Antibody substitutions against a RelE/StbE family toxin

The target is a type II toxin-antitoxin system mRNA interferase toxin, RelE/StbE family, from Chloroflexota.

Target sequence: MPHRIEISPSAGKDLKRLPLQVCERLEADILALADDPYPKGVHKIQGTQRAYRIRIGSYRIVYEVYKEQQVVVILRVARRSKSTYKGI

Starting antibody Fv, numbered sequentially along each chain: VH: QVQLVQSGAEVKKPGASVKVSCKASGYISRLTYFQWVRQAPGQGLEWMGEILFASGRTEYTENFKDRVTMTRDTSTSTVYMELSSLRSEDTAVYYCARVAPWTRSGTLEIVWGQGTLVTVSS VL: DIQMTQSPSSLSASVGDRVTITCGASENIGFLLNWYQQKPGKAPKLLIYGADYLYDGVPSRFSGSGSGTDFTLTISSLQPEDFATYYCQNTFSRPFTFGQGTKVEIK

Predicted complex (target, then binder):
């Protein structure tokens, strides 16, 4: 039974700023979380009960998983920063 | 603008089945659900279930699961709700609703069909 | 199933009045709650989603608040077109149950 995907208002605004082709690709990857909310490469966010993040290309997606309710709530969609690697 | 157009009113006898269609115009994302909600005369809204358009996977309210079937046809952008073993208490307006958790504009979209009156009488 | 209980079941008010409608959930649903307006013979119309986000095109006199189990819809200054029935809906957990409705009538 797949999880339902909910997009928070803040994540919706994040997605609105993105080019159409990026949104189309992210849509497919977000839908894949419906079938498997814990894909390889997922990181649980420390200090939270149910928040996770994944990398999809140049983007990081932050989401919560409510296992019993079978819902994934997308909280943020942000371009990944690489600035910490440049100074080192 | 997305629009939902439902099939016309129906009159059925107890024990029969009814199949209501709901045709969507415009783009349907992979995250789009179609939900069915009914409203008996003078009563509130009752959620019946939903179908994920991309996969055809369904979830039904327990009270309906033995009698309801929701399907979709991707080639015509149409969803269907079939309710069997009709009783007089199934007389209601049946609504479809398209729920996209976000659209190409990046926001939630909920669009309702016009409703389909189903009357069950002897 | 999550039960949604609205209060009051009906109310009478005059144009210009501030109207509040409450919705209680039988379980914690976080912020995942919608408010709808319905006029006789018409489909419901979304007003508020995610407990307090105003849906596009809805007048700013409508506002929502609350989280967890207690939610409120407020109409700051009632207009003639606001006489309708209002429903809350749980959107957290299936089935996505509605409250029983609150009918707002002309006094």
């Amino acid at each position: 039974m797949p999880h339902r995907i909910e997009i928070s208002p803040s994540a919706g605004k994040d997605l609105k700023r993105l080019p159409l082709q990026v949104c189309e690709r992210l849509e497919a990857d977000i839908l894949a979380l419906a079938d498997d909310p814990y894909p390889k490469g997922v990181h649980k966010i420390q200090g939270t009960q149910r928040a996770y993040r994944i990398r999809i290309g140049s983007y990081r997606i932050v989401y919560e998983v409510y296992k019993e309710q079978q819902v994934v709530v997308i909280l943020r969609v942000a371009r990944r920063s690489k600035s910490t690697y440049k100074g080192i | 603008q997305v629009q939902l157009v439902q099939s016309g009113a129906e009159v059925k006898k107890p024990g029969a089945s009814v199949k209501v269609s709901c045709k969507a115009s415009g783009y349907i994302s992979r995250l789009t659900y179609f939900q069915w909600v009914r409203q008996a005369p003078g009563q509130g809204l009752e959620w019946m279930g939903e179908i994920l358009f991309a996969s055809g996977r369904t979830e039904y309210t327990e009270n309906f699961k033995d009698r309801v079937t929701m399907t979709r046809d991707t080639s015509t952008s149409t969803v269907y709700m079939e309710l069997s073993s009709l009783r007089s208490e199934d007389t209601a307006v049946y609504y479809c609703a398209r729920v996209a958790p976000w659209t190409r504009s990046g926001t939630l979209e909920i669009v309702w069909g016009q409703g389909t009156l189903v009357t069950v009488s002897s | 199933d999550i039960q949604m209980t609205q209060s009051p079941s009906s109310l009478s008010a005059s144009v210009g009045d501030r109207v509040t409608i409450t919705c209680g959930a039988s379980e914690n649903i976080g912020f995942l709650l919608n408010w709808y307006q319905q006029k006789p013979g018409k489909a419901p119309k979304l007003l508020i989603y995610g407990a307090d986000y105003l849906y596009d095109g809805v007048p700013s006199r409508f506002s929502g608040s609350g989280s967890g189990t207690d939610f409120t819809l407020t109409i700051s200054s009632l207009q003639p077109e606001d006489f309708a029935t209002y429903y809350c809906q749980n959107t957290f957990s299936r089935p996505f149950t509605f409250g029983q409705g609150t009918k707002v009538e002309i006094k």

All structures and effects described here come from computation, and none has been measured in an experiment.

1. Q: What does heavy-chain Arg30→Val + Leu31→Ala do in CDR-H1? A: Predicted affinity falls. Val30 keeps arginine's contact with target Leu31 and adds target Glu27. However, heavy-chain Leu31 rests against target Ile5, Ile30 and Leu31, whereas alanine only grazes the last of these. Uncovering this hydrophobic patch is a plausible cost, though the two substitutions are not separated. The starting design remains the parent.

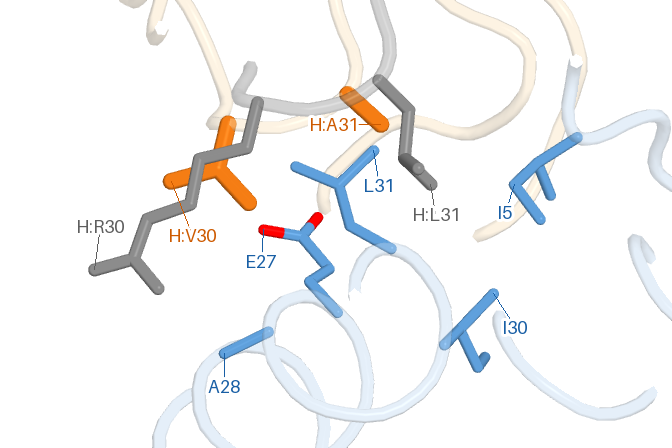
Heavy-chain Arg30→Val + Leu31→Ala near target Ile5, Glu27, Ile30 and Leu31, with old side chains gray, new ones orange and target residues blue. Throughout, dashed lines are the polar contacts of just the one model drawn; some don't hold up in repeat predictions, and the text doesn't count them.

2. Q: How does heavy-chain Arg104→Pro + light-chain Tyr53→Phe fare? A: Predicted affinity is about the same, and the parent stays. In CDR-H3, Arg104 lies against target Leu20 and Glu24, while proline just brushes Leu20. In CDR-L2, either aromatic ring meets target Pro9. Unless the effects cancel, neither the arginine's reach nor the tyrosine's hydroxyl seems essential.

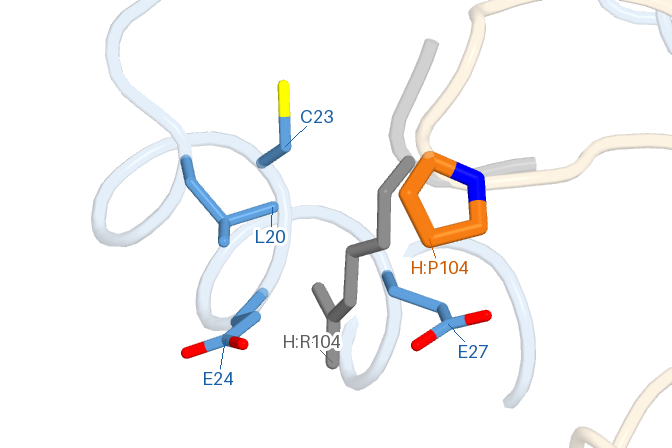
Heavy-chain Arg104→Pro beside target Leu20, Cys23, Glu24 and Glu27.

3. Q: What follows from heavy-chain Arg30→Leu alone? A: There is little change in predicted affinity. The side chain trades target Leu31 for Ala28 on the same helix. Elsewhere, heavy-chain Glu50 gains a salt bridge to target Arg4, while light-chain Thr91 loses its backbone hydrogen bond to that arginine. Position 30 apparently does not need a positive charge. The parent is unchanged.

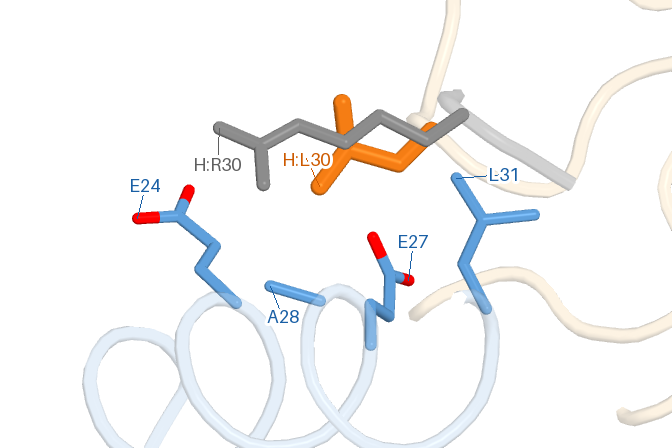
Heavy-chain Arg30→Leu near target Glu24, Glu27, Ala28 and Leu31.

4. Q: What happens with light-chain Gly30→Ile in CDR-L1? A: Predicted affinity rises sharply. Glycine has no side chain and makes no lasting contact with the target, but isoleucine settles against Tyr66 on a target strand. The likely benefit is that a branched hydrocarbon covers aromatic surface without displacing another contact. This design becomes the parent.

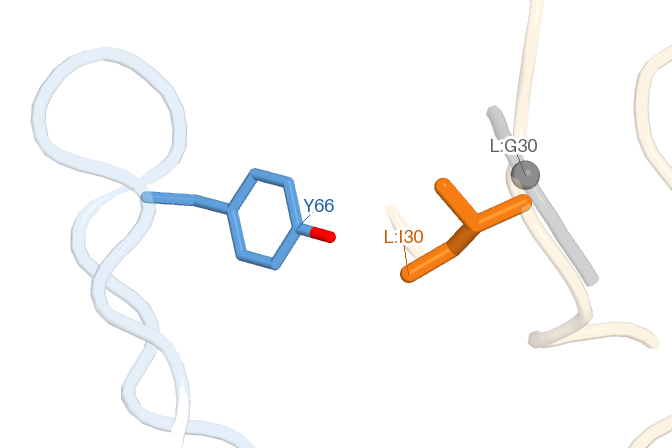
Light-chain Gly30→Ile beside target Tyr66.

5. Q: What about heavy-chain Thr107→Ile + light-chain Phe92→Asp? A: Predicted affinity falls steeply. In CDR-L3, Phe92 lies against target Tyr66, Gln69 and Val71, and its backbone hydrogen-bonds to target Arg4. Aspartate keeps only faint contact with Gln69 and Val71. In CDR-H3, position 107 goes from skimming target Lys16 to meeting Pro9, and the whole pose shifts. A small charged group probably suits this largely nonpolar patch poorly, but the blame cannot be assigned to either substitution alone. Both are dropped.

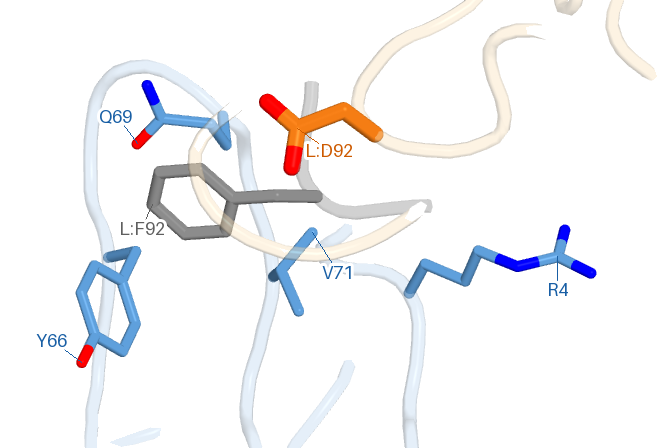
Light-chain Phe92→Asp among target Arg4, Tyr66, Gln69 and Val71.

6. Q: Where does heavy-chain Tyr33→Leu + light-chain Ser93→Asp lead? A: Predicted affinity holds level. Leucine in CDR-H1 gives up most of tyrosine's contact with target Arg4, while aspartate in CDR-L3 sits more closely against target Gln69 than serine does. A loss may offset a gain, or both may be minor. The parent is retained.

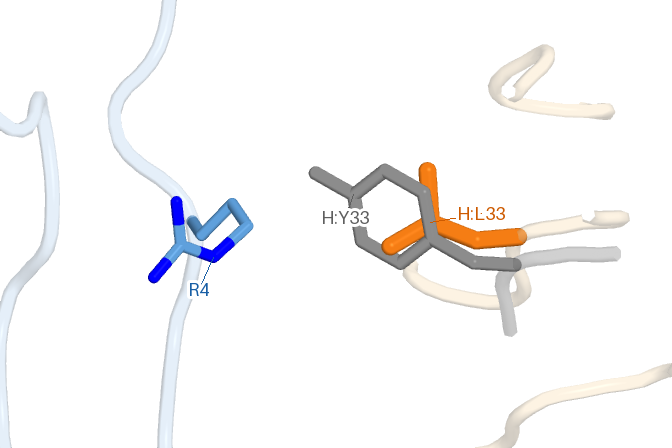
Heavy-chain Tyr33→Leu beside target Arg4.

7. Q: What does heavy-chain Arg30→Leu do now that the parent carries light-chain Ile30? A: Again, predicted affinity hardly moves. Leucine leaves target Leu31 for Glu27 and Ala28, and neighbouring heavy-chain Leu31 picks up target Glu27 and Ile30 as heavy-chain Trp102 loses Ile30. Contacts along the helix seem merely to be redistributed, and the substitution is not kept.

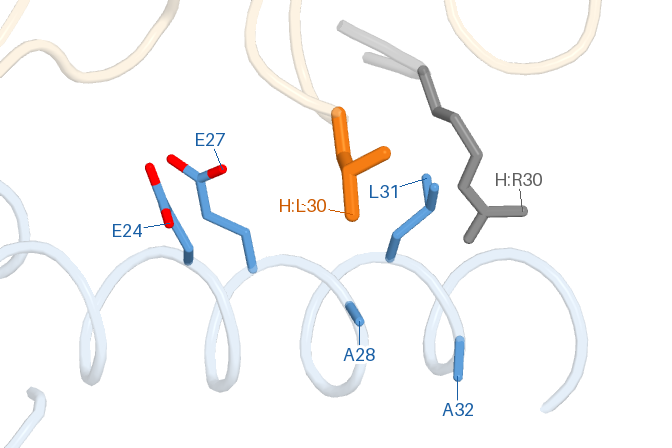
Heavy-chain Arg30→Leu near target Glu24, Glu27, Ala28, Leu31 and Ala32.

8. Q: What is the effect of heavy-chain Ser55→Asn in CDR-H2? A: Predicted affinity is essentially unchanged, so the parent stands. Neither small polar side chain engages the target consistently, which probably explains the indifference. Around target Arg4, the heavy-chain Glu50 salt bridge appears, while backbone hydrogen bonds from light-chain Thr91 and Phe92 disappear.

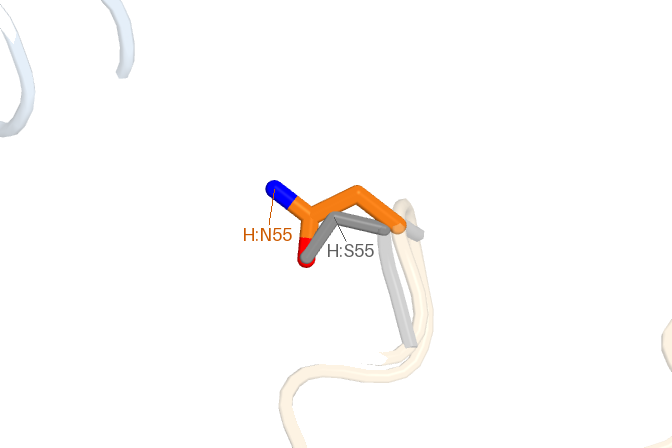
Heavy-chain Ser55→Asn, with the old binder laid onto the new pose and no target residue near enough to draw.

9. Q: How does the interface respond to light-chain Arg94→Leu in CDR-L3? A: Predicted affinity stays about where it was. Arg94 places a positive charge near target Arg4, and leucine removes it but makes no regular contact of its own. The same exchange of hydrogen bonds for a salt bridge occurs as in step 8. The like-charge pairing is apparently not a large net burden, and the parent keeps Arg94.

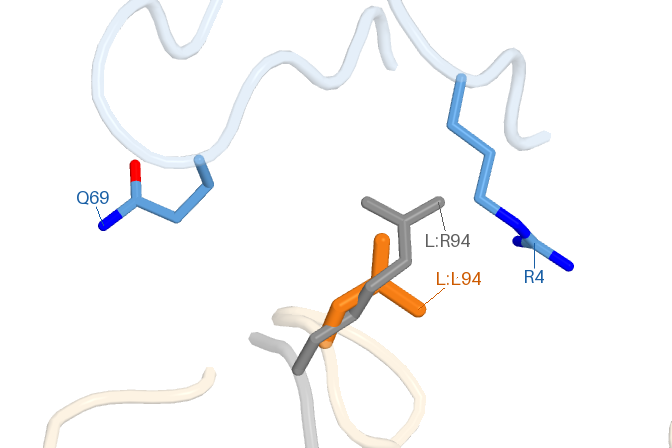
Light-chain Arg94→Leu near target Arg4 and Gln69.

10. Q: What comes of heavy-chain Trp102→Phe in CDR-H3? A: No clear change in predicted affinity results. Tryptophan spans target Ile7, Leu15, Cys23, Glu27 and Ile30, while phenylalanine retains only Leu15 and Glu27. A smaller aromatic ring may suffice here, although the contacts do not explain why the lost coverage costs so little. Trp102 stays in the parent.

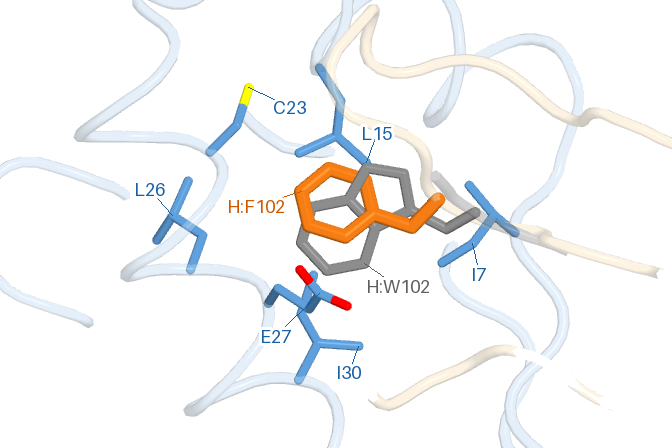
Heavy-chain Trp102→Phe among target Ile7, Leu15, Cys23, Glu27 and Ile30.

11. Q: How does light-chain Phe31→Leu + Tyr53→Phe turn out? A: Predicted affinity falls. In CDR-L1, Phe31 covers target Ser8, Pro9 and Leu75, and leucine holds on to none of them. Phe53 keeps target Pro9 but loses Lys13. Because Tyr53→Phe was tolerated in step 2, suspicion rests on losing the broad ring at 31, though that step had another parent and partner substitution. The pair is set aside.

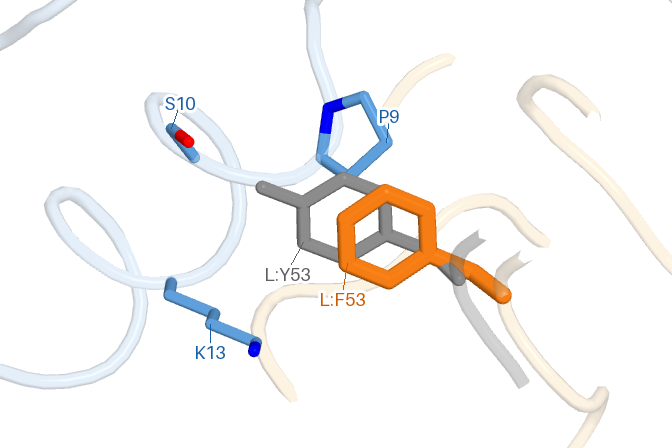
Light-chain Tyr53→Phe beside target Pro9, Ser10 and Lys13.

12. Q: What does heavy-chain Pro101→Leu do in CDR-H3? A: Predicted affinity rises. Proline only skims target Ile5 and Ile7, whereas leucine rests firmly against both. Heavy-chain Tyr33 also gains a hydrogen bond to the backbone of target Ile5, and heavy-chain Leu31 moves from Ile5 toward target Glu27 and Ile30. The longer aliphatic side chain probably fits the strand's hydrophobic face better. This is the new parent.

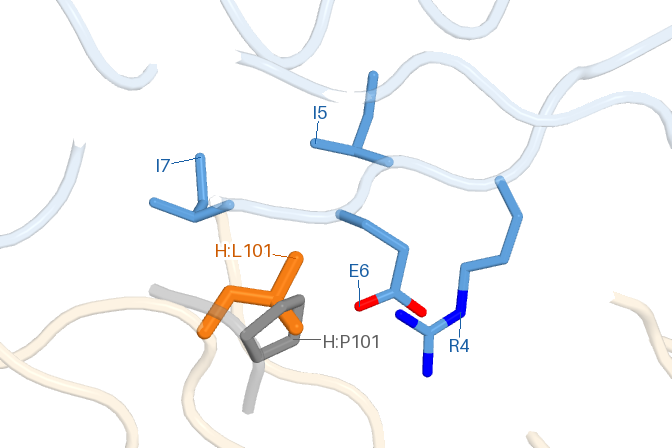
Heavy-chain Pro101→Leu along target Arg4, Ile5, Glu6 and Ile7.

13. Q: And heavy-chain Thr107→Gln? A: Predicted affinity remains much the same. Neither side chain has a persistent target partner in these models, so the longer polar group presumably adds little. Light-chain Arg94 gains a hydrogen bond to the backbone of target Pro2, without evident benefit. The parent carries on.

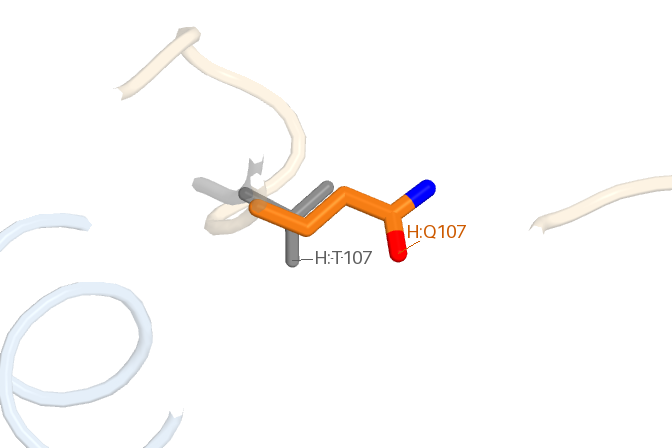
Heavy-chain Thr107→Gln, with no target residue close enough to be shown.

14. Q: What is the result of heavy-chain Arg30→Leu + light-chain Tyr53→Thr? A: Predicted affinity rises. Leu30 keeps target Ala28 and releases Glu27. Thr53 meets target Pro9 as tyrosine does, and light-chain Phe31 gains contact with that proline. Arg30→Leu was neutral on earlier parents, so one guess is that the smaller threonine makes room for Phe31. Threonine is never tested alone, however, and the credit belongs to the pair. Both enter the parent.

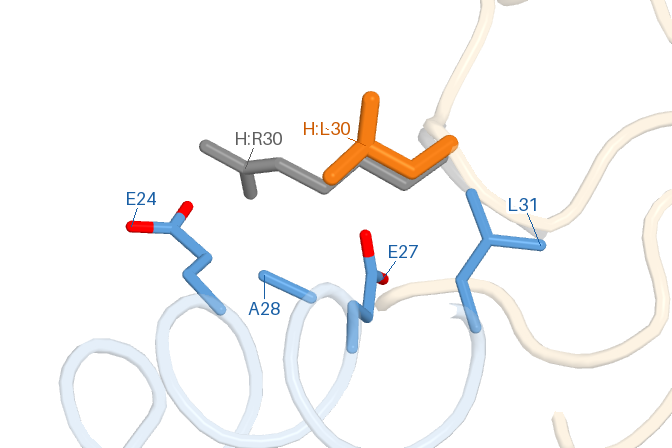
Heavy-chain Arg30→Leu alongside target Glu24, Glu27, Ala28 and Leu31.

15. Q: What happens with heavy-chain Leu30→Ala + light-chain Tyr49→Arg? A: Predicted affinity falls. Alanine loses target Ala28 and makes only glancing contact with target Glu27 and Leu31. At framework position 49, arginine still meets target Pro9 and adds a hydrogen bond to the backbone of target Ile7. That bond may not repay the reduced helix contact or the replacement of a ring by a charge, but these costs are not separated. The parent stays.

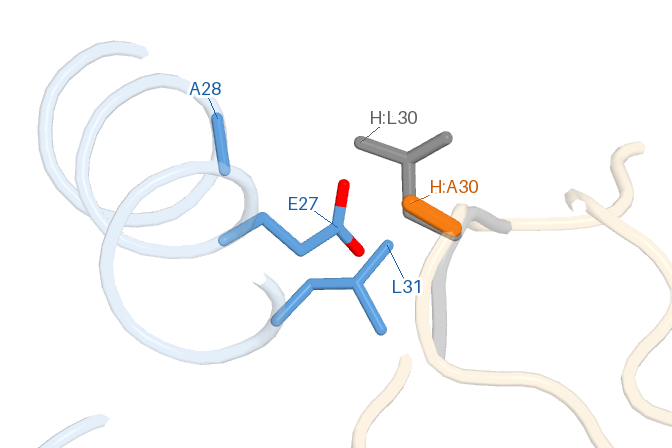
Heavy-chain Leu30→Ala near target Glu27, Ala28 and Leu31.

The best design overall comes from step 14 and carries heavy-chain Arg30→Leu + Pro101→Leu and light-chain Gly30→Ile + Tyr53→Thr. Its interface is modelled with confidence, and its predicted affinity is far above that of the start.

Final sequence: VH: QVQLVQSGAEVKKPGASVKVSCKASGYISLLTYFQWVRQAPGQGLEWMGEILFASGRTEYTENFKDRVTMTRDTSTSTVYMELSSLRSEDTAVYYCARVALWTRSGTLEIVWGQGTLVTVSS VL: DIQMTQSPSSLSASVGDRVTITCGASENIIFLLNWYQQKPGKAPKLLIYGADTLYDGVPSRFSGSGSGTDFTLTISSLQPEDFATYYCQNTFSRPFTFGQGTKVEIK

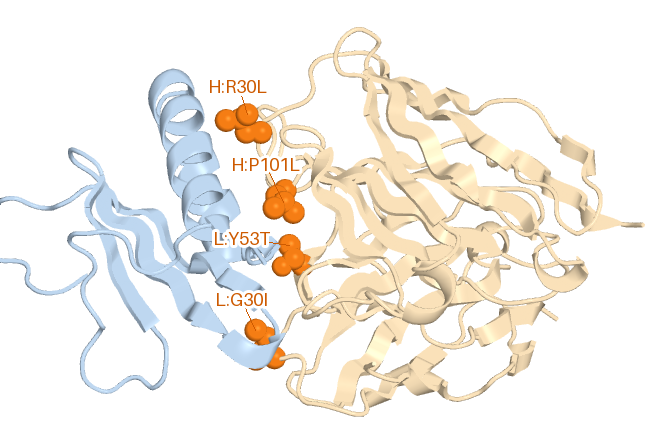
The whole final complex, with the target pale blue, the binder pale orange and side chains that differ from the start as orange spheres.

What does this target want from a binder? The predictions favor fuller hydrophobic contact with its strands, most clearly isoleucine at light-chain 30 against target Tyr66 and leucine at heavy-chain 101 against target Ile5 and Ile7. They also favor heavy-chain Leu30 together with light-chain Thr53. Paired substitutions suggest, less certainly, keeping aromatic rings at light-chain 92, by target Tyr66 and Val71, and at light-chain 31, by target Pro9 and Leu75, along with leucine at heavy-chain 31 over target Ile30 and Leu31. At heavy-chain 102, either tryptophan or phenylalanine serves against target Leu15 and Glu27.

The predictions argue against shrinking the side chains at heavy-chain 31 and light-chain 31, and against combinations that put a charge at light-chain 92 or 49. Polar swaps away from the target bring little, and the heavy-chain Glu50 salt bridge to target Arg4 is a poor guide, since it appears in weaker and unchanged designs as well as in the best. The clearest predicted gains come from placing a well-fitting nonpolar side chain where the antibody scarcely reaches a hydrophobic surface.